# An antibody against a GreA/GreB family elongation factor

A lone phenylalanine stood out at this site, the only aromatic side chain on a patch made of strands and an acidic, glycine-bearing loop. It belonged to our target, a GreA/GreB family elongation factor from Ramlibacter monticola.

The target sequence, possibly a single domain: MGAQVFLVGDAGEPPTQVTLVYPQDADSASGRISVLSPLGASLFGLSVGETASWRAFGRVHSARIVSVLAKHANARGVAP

The starting antibody Fv: VH: EVKLVESGGDLVKPGGSLKLSCAASGFTFSDNRMSWVRQTPDKRLEWVATIKPDGSKTYYPDSVKGRFTISRDNAKNTLYLQIDSLKSEDTAIYFCARPYTAKKSPYWGQGTSVTVSS VL: DIVMTQSPATLSVTPGDRVSLSCRASQTINVALHWYQQKSHESPRLLIKFASELESGIPSRFSGSGSGSDFTLSINSVEPEDVGVYYCQNVLRYPLTFGGGTKLEIK

Here is the predicted structure of the unmutated complex.
Amino acid sequence: MGAQVFLVGDAGEPPTQVTLVYPQDADSASGRISVLSPLGASLFGLSVGETASWRAFGRVHSARIVSVLAKHANARGVAP
Amino acid sequence: EVKLVESGGDLVKPGGSLKLSCAASGFTFSDNRMSWVRQTPDKRLEWVATIKPDGSKTYYPDSVKGRFTISRDNAKNTLYLQIDSLKSEDTAIYFCARPYTAKKSPYWGQGTSVTVSS
Amino acid sequence: DIVMTQSPATLSVTPGDRVSLSCRASQTINVALHWYQQKSHESPRLLIKFASELESGIPSRFSGSGSGSDFTLSINSVEPEDVGVYYCQNVLRYPLTFGGGTKLEIK
């Protein structure tokens, strides 16, 4: 079970939480985002304070990491 | 560089109506949610409305829902607040605000004063 | 609604003192909390975003800590220019509620 990442976007919306998971466990409706998806991959190697960028539906999206809850000792994708 | 300038505050009687305006410059207005926040005479702050960049959704606390209407005209870079059925409790300084985003610091205007009095 | 409770209501201090201002949320809000300073006759100014991130241009004597429901704004050496009212704000979800404020005074 992957890290829970707290994100703030670029339009002033309230922050949202996503959970990074293996592809077979993905469920975008519940915020369970595959590490291989555009958003999931964009978070790889980023720390709190850094901004992820990804392309979806012909647009570039961005979000800043404001918190990470790493329930696992080796949450290699995102550092707190 | 960023400016938010509120106007339209006035003295009004209970039950009356008022429309506030906020002229925005120095940023891409149409990319941002915009909010109104008021400060009552006892210095308490209350968020009263937010509107999405395209105007498609608005948000209000229960204290003003049904009486306040936030709107925007992106072609004029202007935010509005229509205040109907005014009560004495609505007496406040009304601030136009751009919320924090991943790319931009928040910004508050200087406010416009609304007084509801018999 | 998330109720934000600030204490103390008023804090009277001597320049150079280290002070701490408390803000408690009635529900957990992770780090979704901003701190503002309002000086007399001015609009509120953002000091700290997301509980602990210092806003650009704010003196380093200000700091923020906490997550979940208990948050603290600290000033490690108060200066006379720090007189004003300090507010915390829930930014997790609507309604975006504020605390009642802590007034900082110089003795």
């Amino acid at each position: 079970m992957g890290a829970q990442v707290f994100l703030v976007g670029d339009a002033g919306e309230p922050p949202t939480q996503v959970t990074l998971v293996y592809p077979q466990d993905a469920d975008s409706a519940s915020g369970r985002i595959s590490v291989l998806s555009p958003l999931g991959a964009s978070l790889f190697g980023l720390s709190v304070g850094e901004t992820a960028s990804w392309r979806a539906f012909g647009r570039v999206h961005s979000a800043r990491i404001v918190s990470v809850l790493a329930k696992h000792a080796n949450a290699r994708g995102v550092a707190p | 560089e960023v400016k938010l300038v509120e106007s339209g505050g006035d003295l009004v009687k209970p039950g009356g109506s008022l429309k506030l305006s906020c002229a925005a410059s120095g940023f891409t207005f149409s990319d941002n949610r915009m909010s109104w926040v008021r400060q009552t005479p006892d210095k308490r702050l209350e968020w009263v409305a937010t509107i999405k960049p395209d105007g498609s959704k608005t948000y209000y606390p229960d204290s003003v829902k049904g009486r306040f209407t936030i709107s925007r005209d992106n072609a004029k870079n202007t935010l509005y607040l229509q205040i109907d059925s005014l009560k004495s409790e609505d007496t406040a300084i009304y601030f136009c605000a751009r919320p924090y985003t991943a790319k931009k610091s928040p910004y508050w205007g200087q406010g416009t004063s609304v007084t509801v009095s018999s | 609604d998330i109720v934000m409770t600030q204490s103390p209501a008023t804090l009277s201090v001597t320049p150079g003192d280290r002070v701490s201002l408390s803000c408690r949320a009635s529900q957990t809000i992770n780090v979704a909390l901003h701190w503002y300073q309002q000086k007399s006759h001015e609009s509120p100014r953002l000091l700290i975003k997301f509980a602990s991130e210092l806003e650009s241009g704010i003196p380093s004597r200000f700091s923020g800590s906490g997550s979940g429901s208990d948050f603290t704004l600290s000033i490690n050496s108060v200066e006379p220019e720090d007189v004003g009212v300090y507010y915390c704000q829930n930014v997790l979800r609507y309604p975006l509620t504020f605390g009642g404020g802590t007034k900082l005074e110089i003795k």

Every structure and binding outcome here was predicted by computer, and none was measured. In each round, a script made one or more swaps in the current lead. Antibody residues carry a VH or VL label and target residues carry none, with numbering running sequentially along each chain.

At the start, VH lay against the target's loop from G9 to E13 and reached across to V8 and R64. VL covered the strand residues F6, V8, R64, V66 and S67, along with P14.

## The target's loop and its flanking strands

Round 1 combined VH T101V with VL N30L and K49W, and predicted affinity fell sharply. VH T101 had rested on D10, A11 and G12, VL N30 had hydrogen-bonded to S67, and framework residue VL K49 had grazed R64. The variant could not be placed reliably. Trading polar groups for hydrophobic ones may have hurt, but no single swap could be blamed.

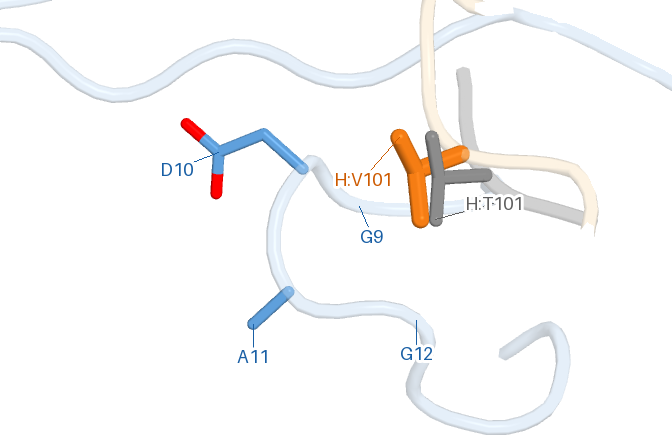
VH T101V is shown beside G9 to G12, with the old side chain gray, the new one orange and target residues blue. These views use one predicted model apiece and draw its polar contacts as dashes; some don't hold up in repeat predictions, and the text doesn't count them.

Round 2 tried VH R33K, P53K and P99L with VL V31M, leaving the antibody far less likely to bind, by the model. VH R33 had shared a backbone hydrogen bond with A11, both prolines had skirted the same loop, and VL V31 had touched V66. No dependable complex emerged. Prolines restrict the backbone, so losing them may have loosened the binding loops.

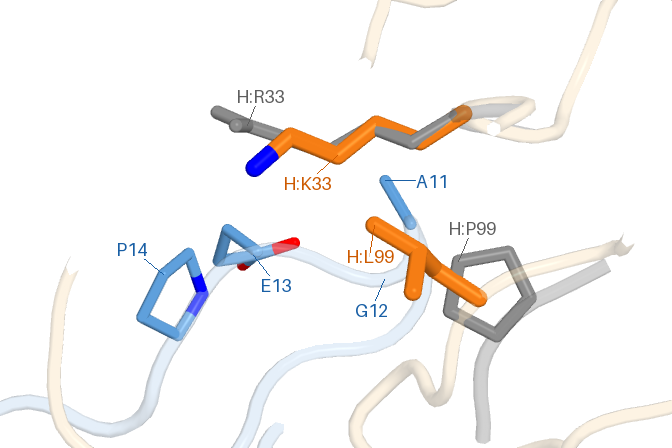
VH R33K and P99L are overlaid on the earlier pose, near target A11 to P14.

In round 3, VH D31L, P99S, Y100A and T101M were predicted to destabilize the complex severely. In CDR-H3, VH Y100 had leaned on V8 and hydrogen-bonded to R64, and alanine offered neither ring nor hydroxyl. That was a plausible cost, though the other swaps all bordered the target's loop and no trustworthy structure was available.

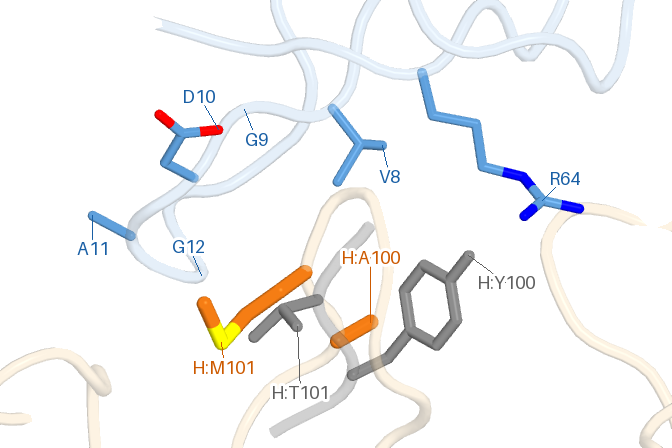
VH T101M and Y100A appear with target V8 to G12 and R64.

Round 4 made one swap, VH N32L, and predicted affinity increased. This CDR-H1 asparagine had only brushed A11, whereas leucine settled against it, and VH P99 gained contact with G12. A nonpolar side chain probably suited the target's methyl group better than an amide did. This became the current lead.

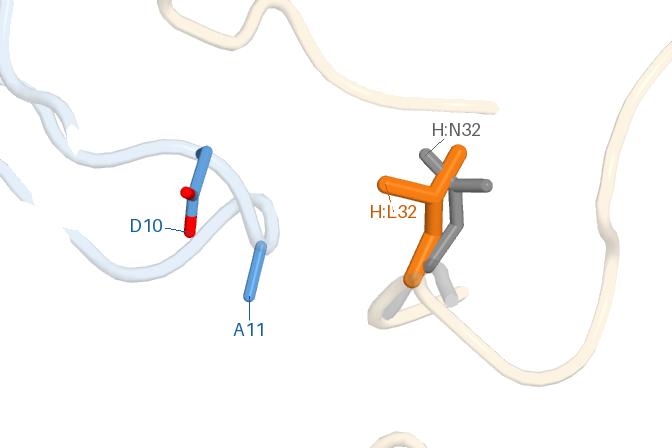
VH N32L is drawn next to target D10 and A11.

Round 5 brought VH R33Q, P99S and A102F together with VL A32W, and predicted affinity dropped steeply. VH A102 had made a backbone hydrogen bond to G9 and touched A63, while VL A32 had sat against F6. Large rings may have crowded these close approaches, but the variant's placement was too uncertain to tell.

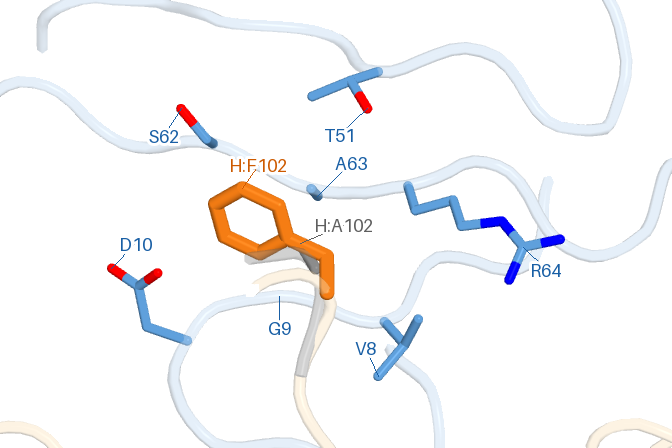
VH A102F is shown among target V8 to D10, T51 and S62 to R64.

With VH L32V in round 6, predicted affinity was essentially unchanged. Valine met A11 as leucine had, and VH T101 picked up contact with G12. Either aliphatic side chain seemed sufficient, and the current lead kept its leucine.

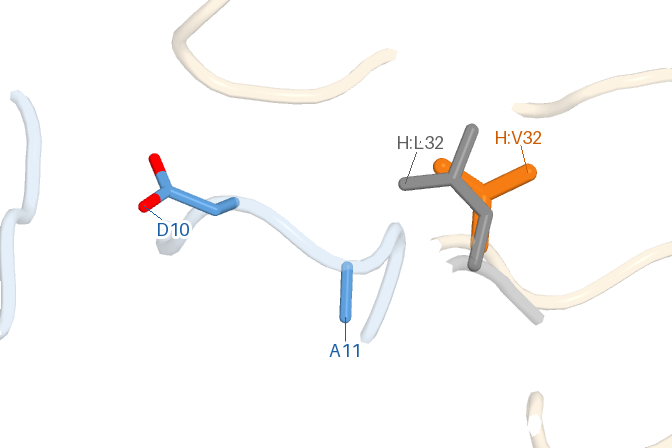
VH L32V appears alongside target D10 and A11.

## CDR-H3 and its neighbours

Round 7, with VH L32Y, T101S and A102L, made binding much less likely, by the model. The old residues had met A11, D10 and G9, respectively, and the new ones found no convincing arrangement. Extra bulk at VH 32 and 102 might have kept the target's loop at a distance.

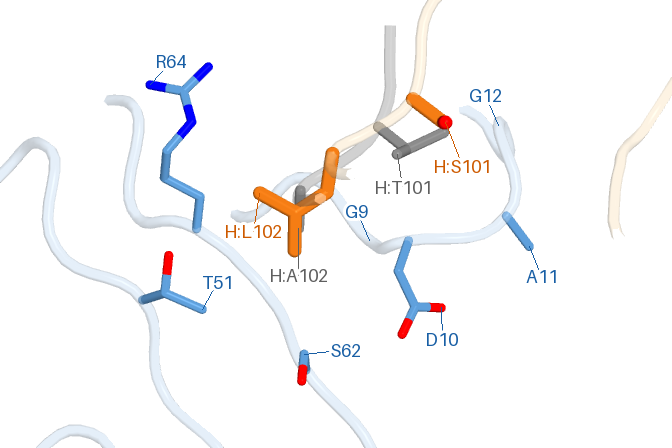
VH A102L and T101S are shown with target G9 to G12, T51, S62 and R64.

Round 8 joined VH T101I to VL F50Y and V91F, and the predicted complex was greatly destabilized. VH T101 had touched D10, VL F50 had covered V8 and V66, and VL V91 had skimmed P14 and P15. A hydroxyl beside the target's valines could have been costly, as could the added bulk, but no reliable structure settled it.

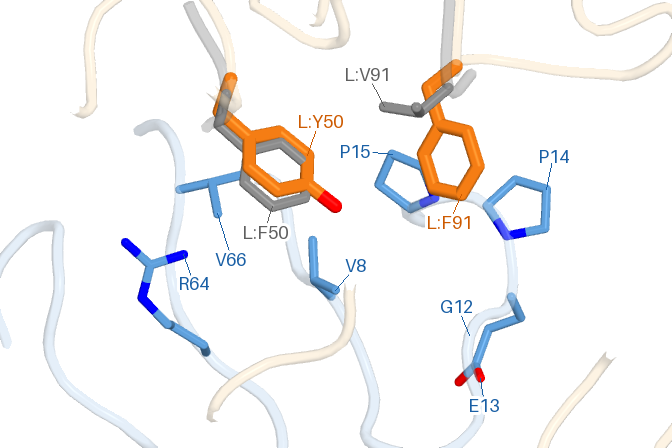
VL F50Y and V91F appear near target V8, P14, P15 and V66.

In round 9, VH P53I, Y100R, T101S and A102F produced a large decrease in predicted affinity. VH R100 gave up the tyrosine's contacts with V8 and R64 and put a positive charge near R64, suggesting repulsion. VH F102 spread over G9, D10, T51, S62 and R64 but lacked the backbone bond to G9. The other swaps left their contacts as before. Touching more of the target evidently did not guarantee a better fit.

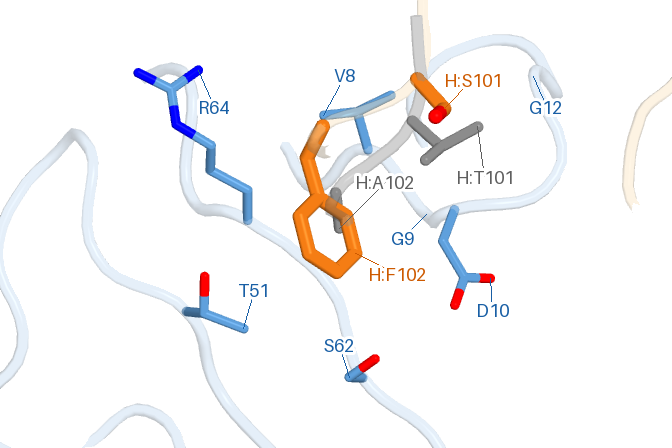
VH A102F and T101S are drawn with target G9, D10, T51, S62 and R64.

Round 10 tested VH P99R alone, and the antibody became less likely to bind, by the model. Proline had nestled against G12, which arginine hardly reached. Because glycine leaves its backbone exposed, a compact ring probably fitted there better than a long, charged chain.

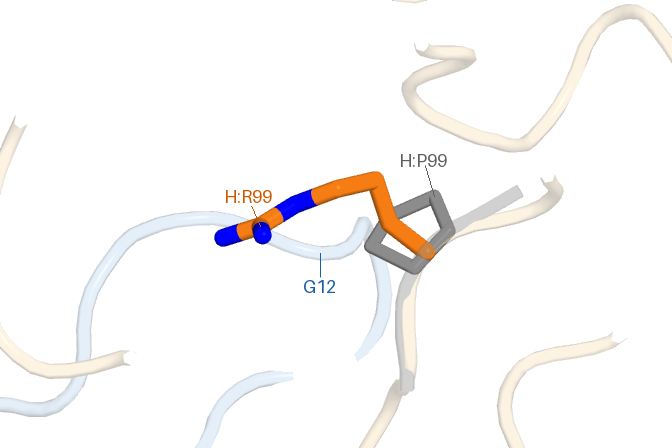
VH P99R is shown opposite target G12.

## CDR-H1 along the loop

VH R33Y, in round 11, was predicted neither to stabilize nor to destabilize the complex appreciably. Tyrosine preserved the backbone bond to A11, which needed no particular side-chain group, and the contacts with G12 and E13. It added packing against A11, and VH T101 reached G12, yet the current lead stayed.

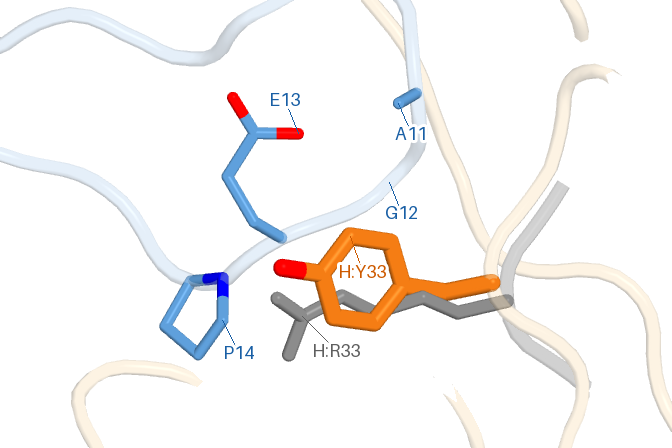
VH R33Y appears along target A11 to P14.

Round 12 combined VH L32V, R33Y and T101S with VL L92I, and the set was predicted to stabilize the complex. VH S101 hydrogen-bonded to the backbone of D10 and lay against D10 and A11. VH Y33 pressed on A11 as VH V32 eased away, VL I92 retained contact with F6, and VH A102 lost A63. Both CDR-H1 swaps had been neutral alone, so the serine's bond was an attractive explanation, though never isolated. All four swaps entered the current lead.

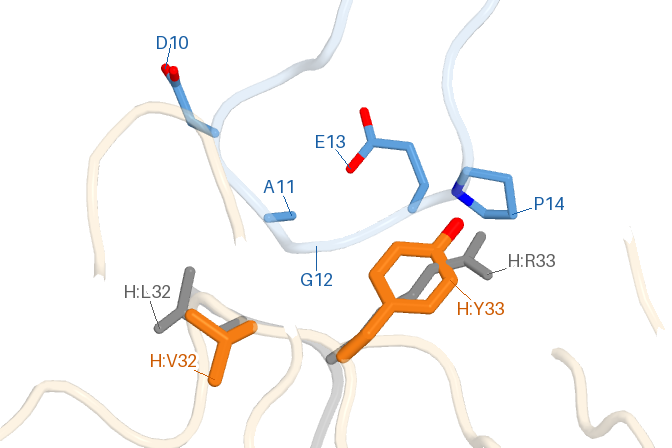
VH R33Y and L32V are shown beside target D10 to P14.

## Around the target's R64 and D10

Round 13 introduced VL E53G, and predicted affinity decreased. This CDR-L2 glutamate had formed a salt bridge with R64. Glycine made no lasting contact, and the positive VL K49 now sat close to that arginine. The acid had probably both held R64 and offset the neighbouring lysine.

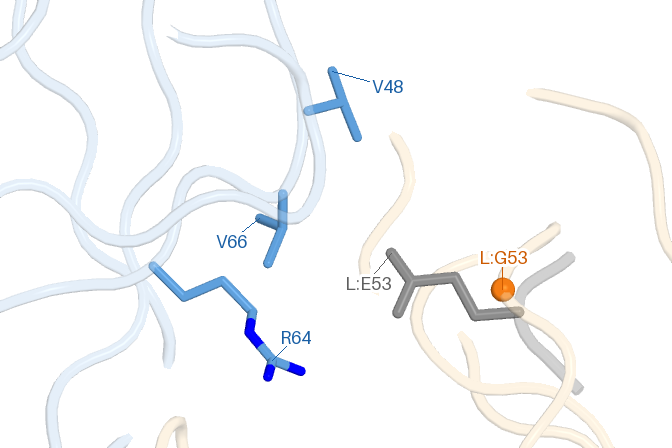
VL E53G is drawn with target V48, R64 and V66.

In round 14, VH S101Y made binding less likely, by the model. Tyrosine still touched A11 but lost the serine's hold on D10. The disturbance spread, as VH A102 lost its backbone bond to G9 and VH K103 came off D10. The ring was apparently too large to let the loops stay close.

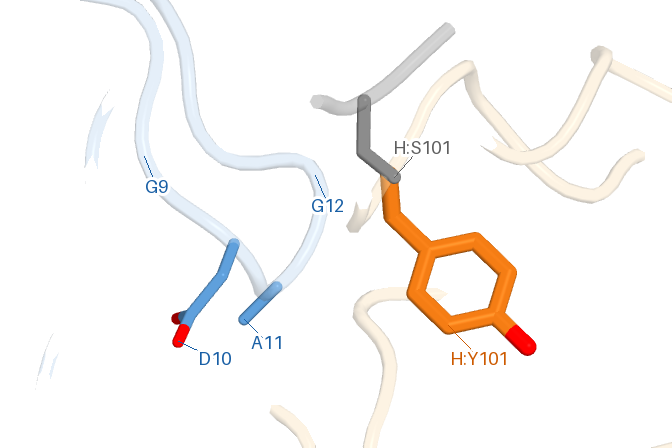
VH S101Y appears against target G9 to G12.

Round 15 tried VH P99A, S101I and K103R, which were predicted to destabilize the complex heavily. VH A99 scarcely reached G12, and VH I101 touched D10 without the hydrogen bond. VH R103 left D10 for glancing contact with T51 and R64, so conserving the charge had not conserved the partner. Any of these losses could have contributed.

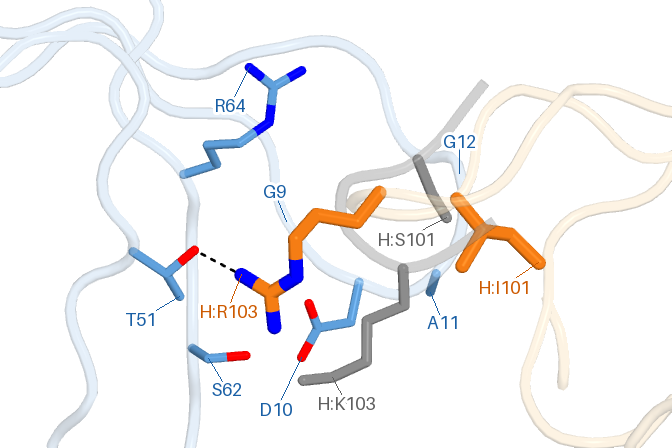
VH S101I and K103R are shown with target G9 to G12, T51 and R64.

## The strand face and its edges

With VH D31E and P106A plus VL A32I in round 16, predicted affinity rose. In the current lead, VL A32 had been making only slight contact with P15. Isoleucine reached both F6 and P15, and VL F50 also gained P15. VH E31 still just grazed A11, and VH 106 remained clear of the target. Better filling of a hydrophobic patch seemed the likeliest cause, although the VH swaps could have acted indirectly. All three were carried forward.

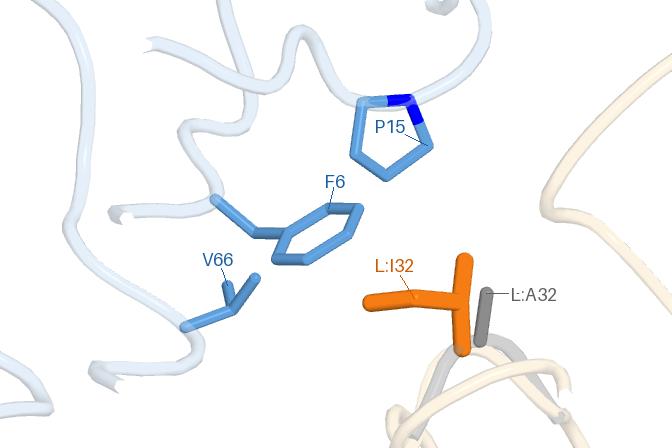
VL A32I is drawn near target F6, P15 and V66.

Round 17 paired VH Y100H with VL I32R and K49F, and by the model the antibody was far less likely to bind. VH Y100 had hydrogen-bonded to R64, VL K49 had lain at that arginine's edge, and VL I32 had spanned F6 and P15. A charge on that nonpolar patch was a reasonable suspect, but no credible complex was there to inspect.

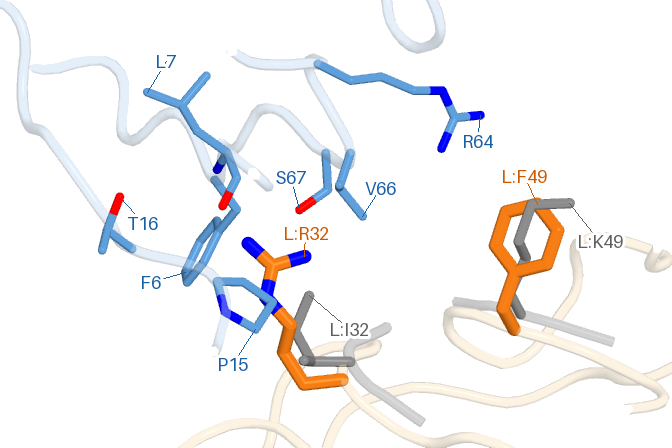
VL I32R and K49F appear with target F6, P15, R64 and V66.

Round 18 made VH Y33W and S101K with VL N30Q and E53V, and predicted affinity plunged. The replaced residues had supplied hydrogen bonds to A11, D10 and S67 and the salt bridge to R64. The new contacts could not be established, but enlarging VH 101 and removing the acid at VL 53 echoed earlier single-swap losses.

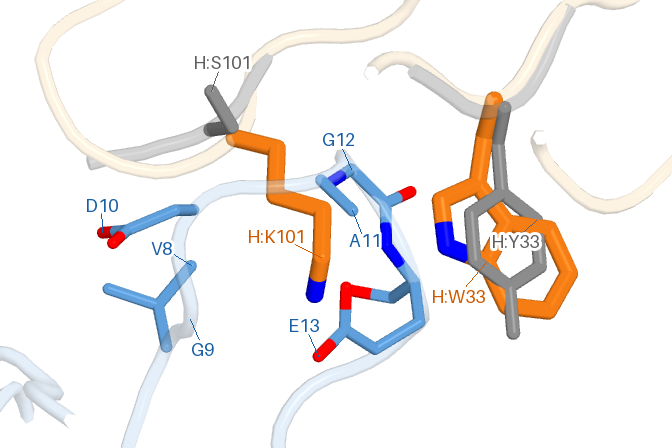
VH Y33W and S101K are overlaid on the earlier pose, beside target V8 to E13.

## The whole interface

The best design came from round 16. It carried VH D31E, N32V, R33Y, T101S and P106A, with VL A32I and L92I. By the model it was far more likely to bind than the starting antibody, although confidence in its interface was only moderate.

Its sequence: VH: EVKLVESGGDLVKPGGSLKLSCAASGFTFSEVYMSWVRQTPDKRLEWVATIKPDGSKTYYPDSVKGRFTISRDNAKNTLYLQIDSLKSEDTAIYFCARPYSAKKSAYWGQGTSVTVSS VL: DIVMTQSPATLSVTPGDRVSLSCRASQTINVILHWYQQKSHESPRLLIKFASELESGIPSRFSGSGSGSDFTLSINSVEPEDVGVYYCQNVIRYPLTFGGGTKLEIK

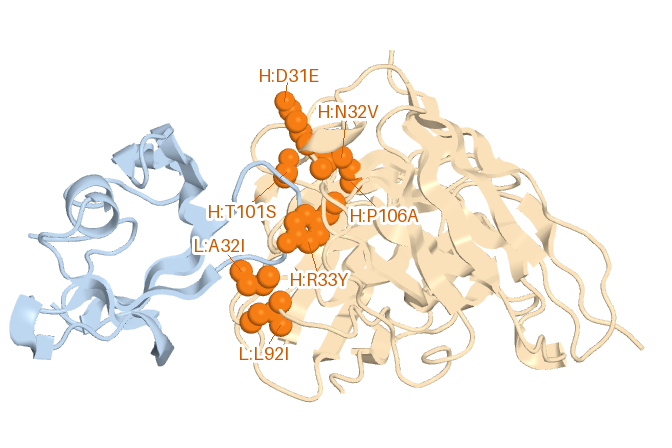
The final complex shows the target in pale blue and the antibody in pale orange, with side chains that differ from the start as orange spheres.

So what did this target want? Along its loop, the predictions favored a close approach, with backbone hydrogen bonds from VH 33 to A11 and from VH A102 to G9. That went with proline at VH 99, a small hydroxyl-bearing residue at VH 101 and lysine at VH 103 beside D10. Leucine or valine served at VH 32, and arginine or tyrosine at VH 33.

Across F6, V8, P14, P15 and V66, they favored hydrophobic cover from VL I32, F50, I92 and Y94. Polar partners completed the edge, with VL N30 at S67, and VH Y100 and the acidic VL E53 at R64.

The clearest things to avoid, each predicted to hurt on its own, were arginine at VH 99, a bulky ring at VH 101 and loss of the acid at VL 53. Bulk at VH 102 and positive charge at VH 100 or VL 32 also looked unfavorable, though those were only ever tried alongside other swaps.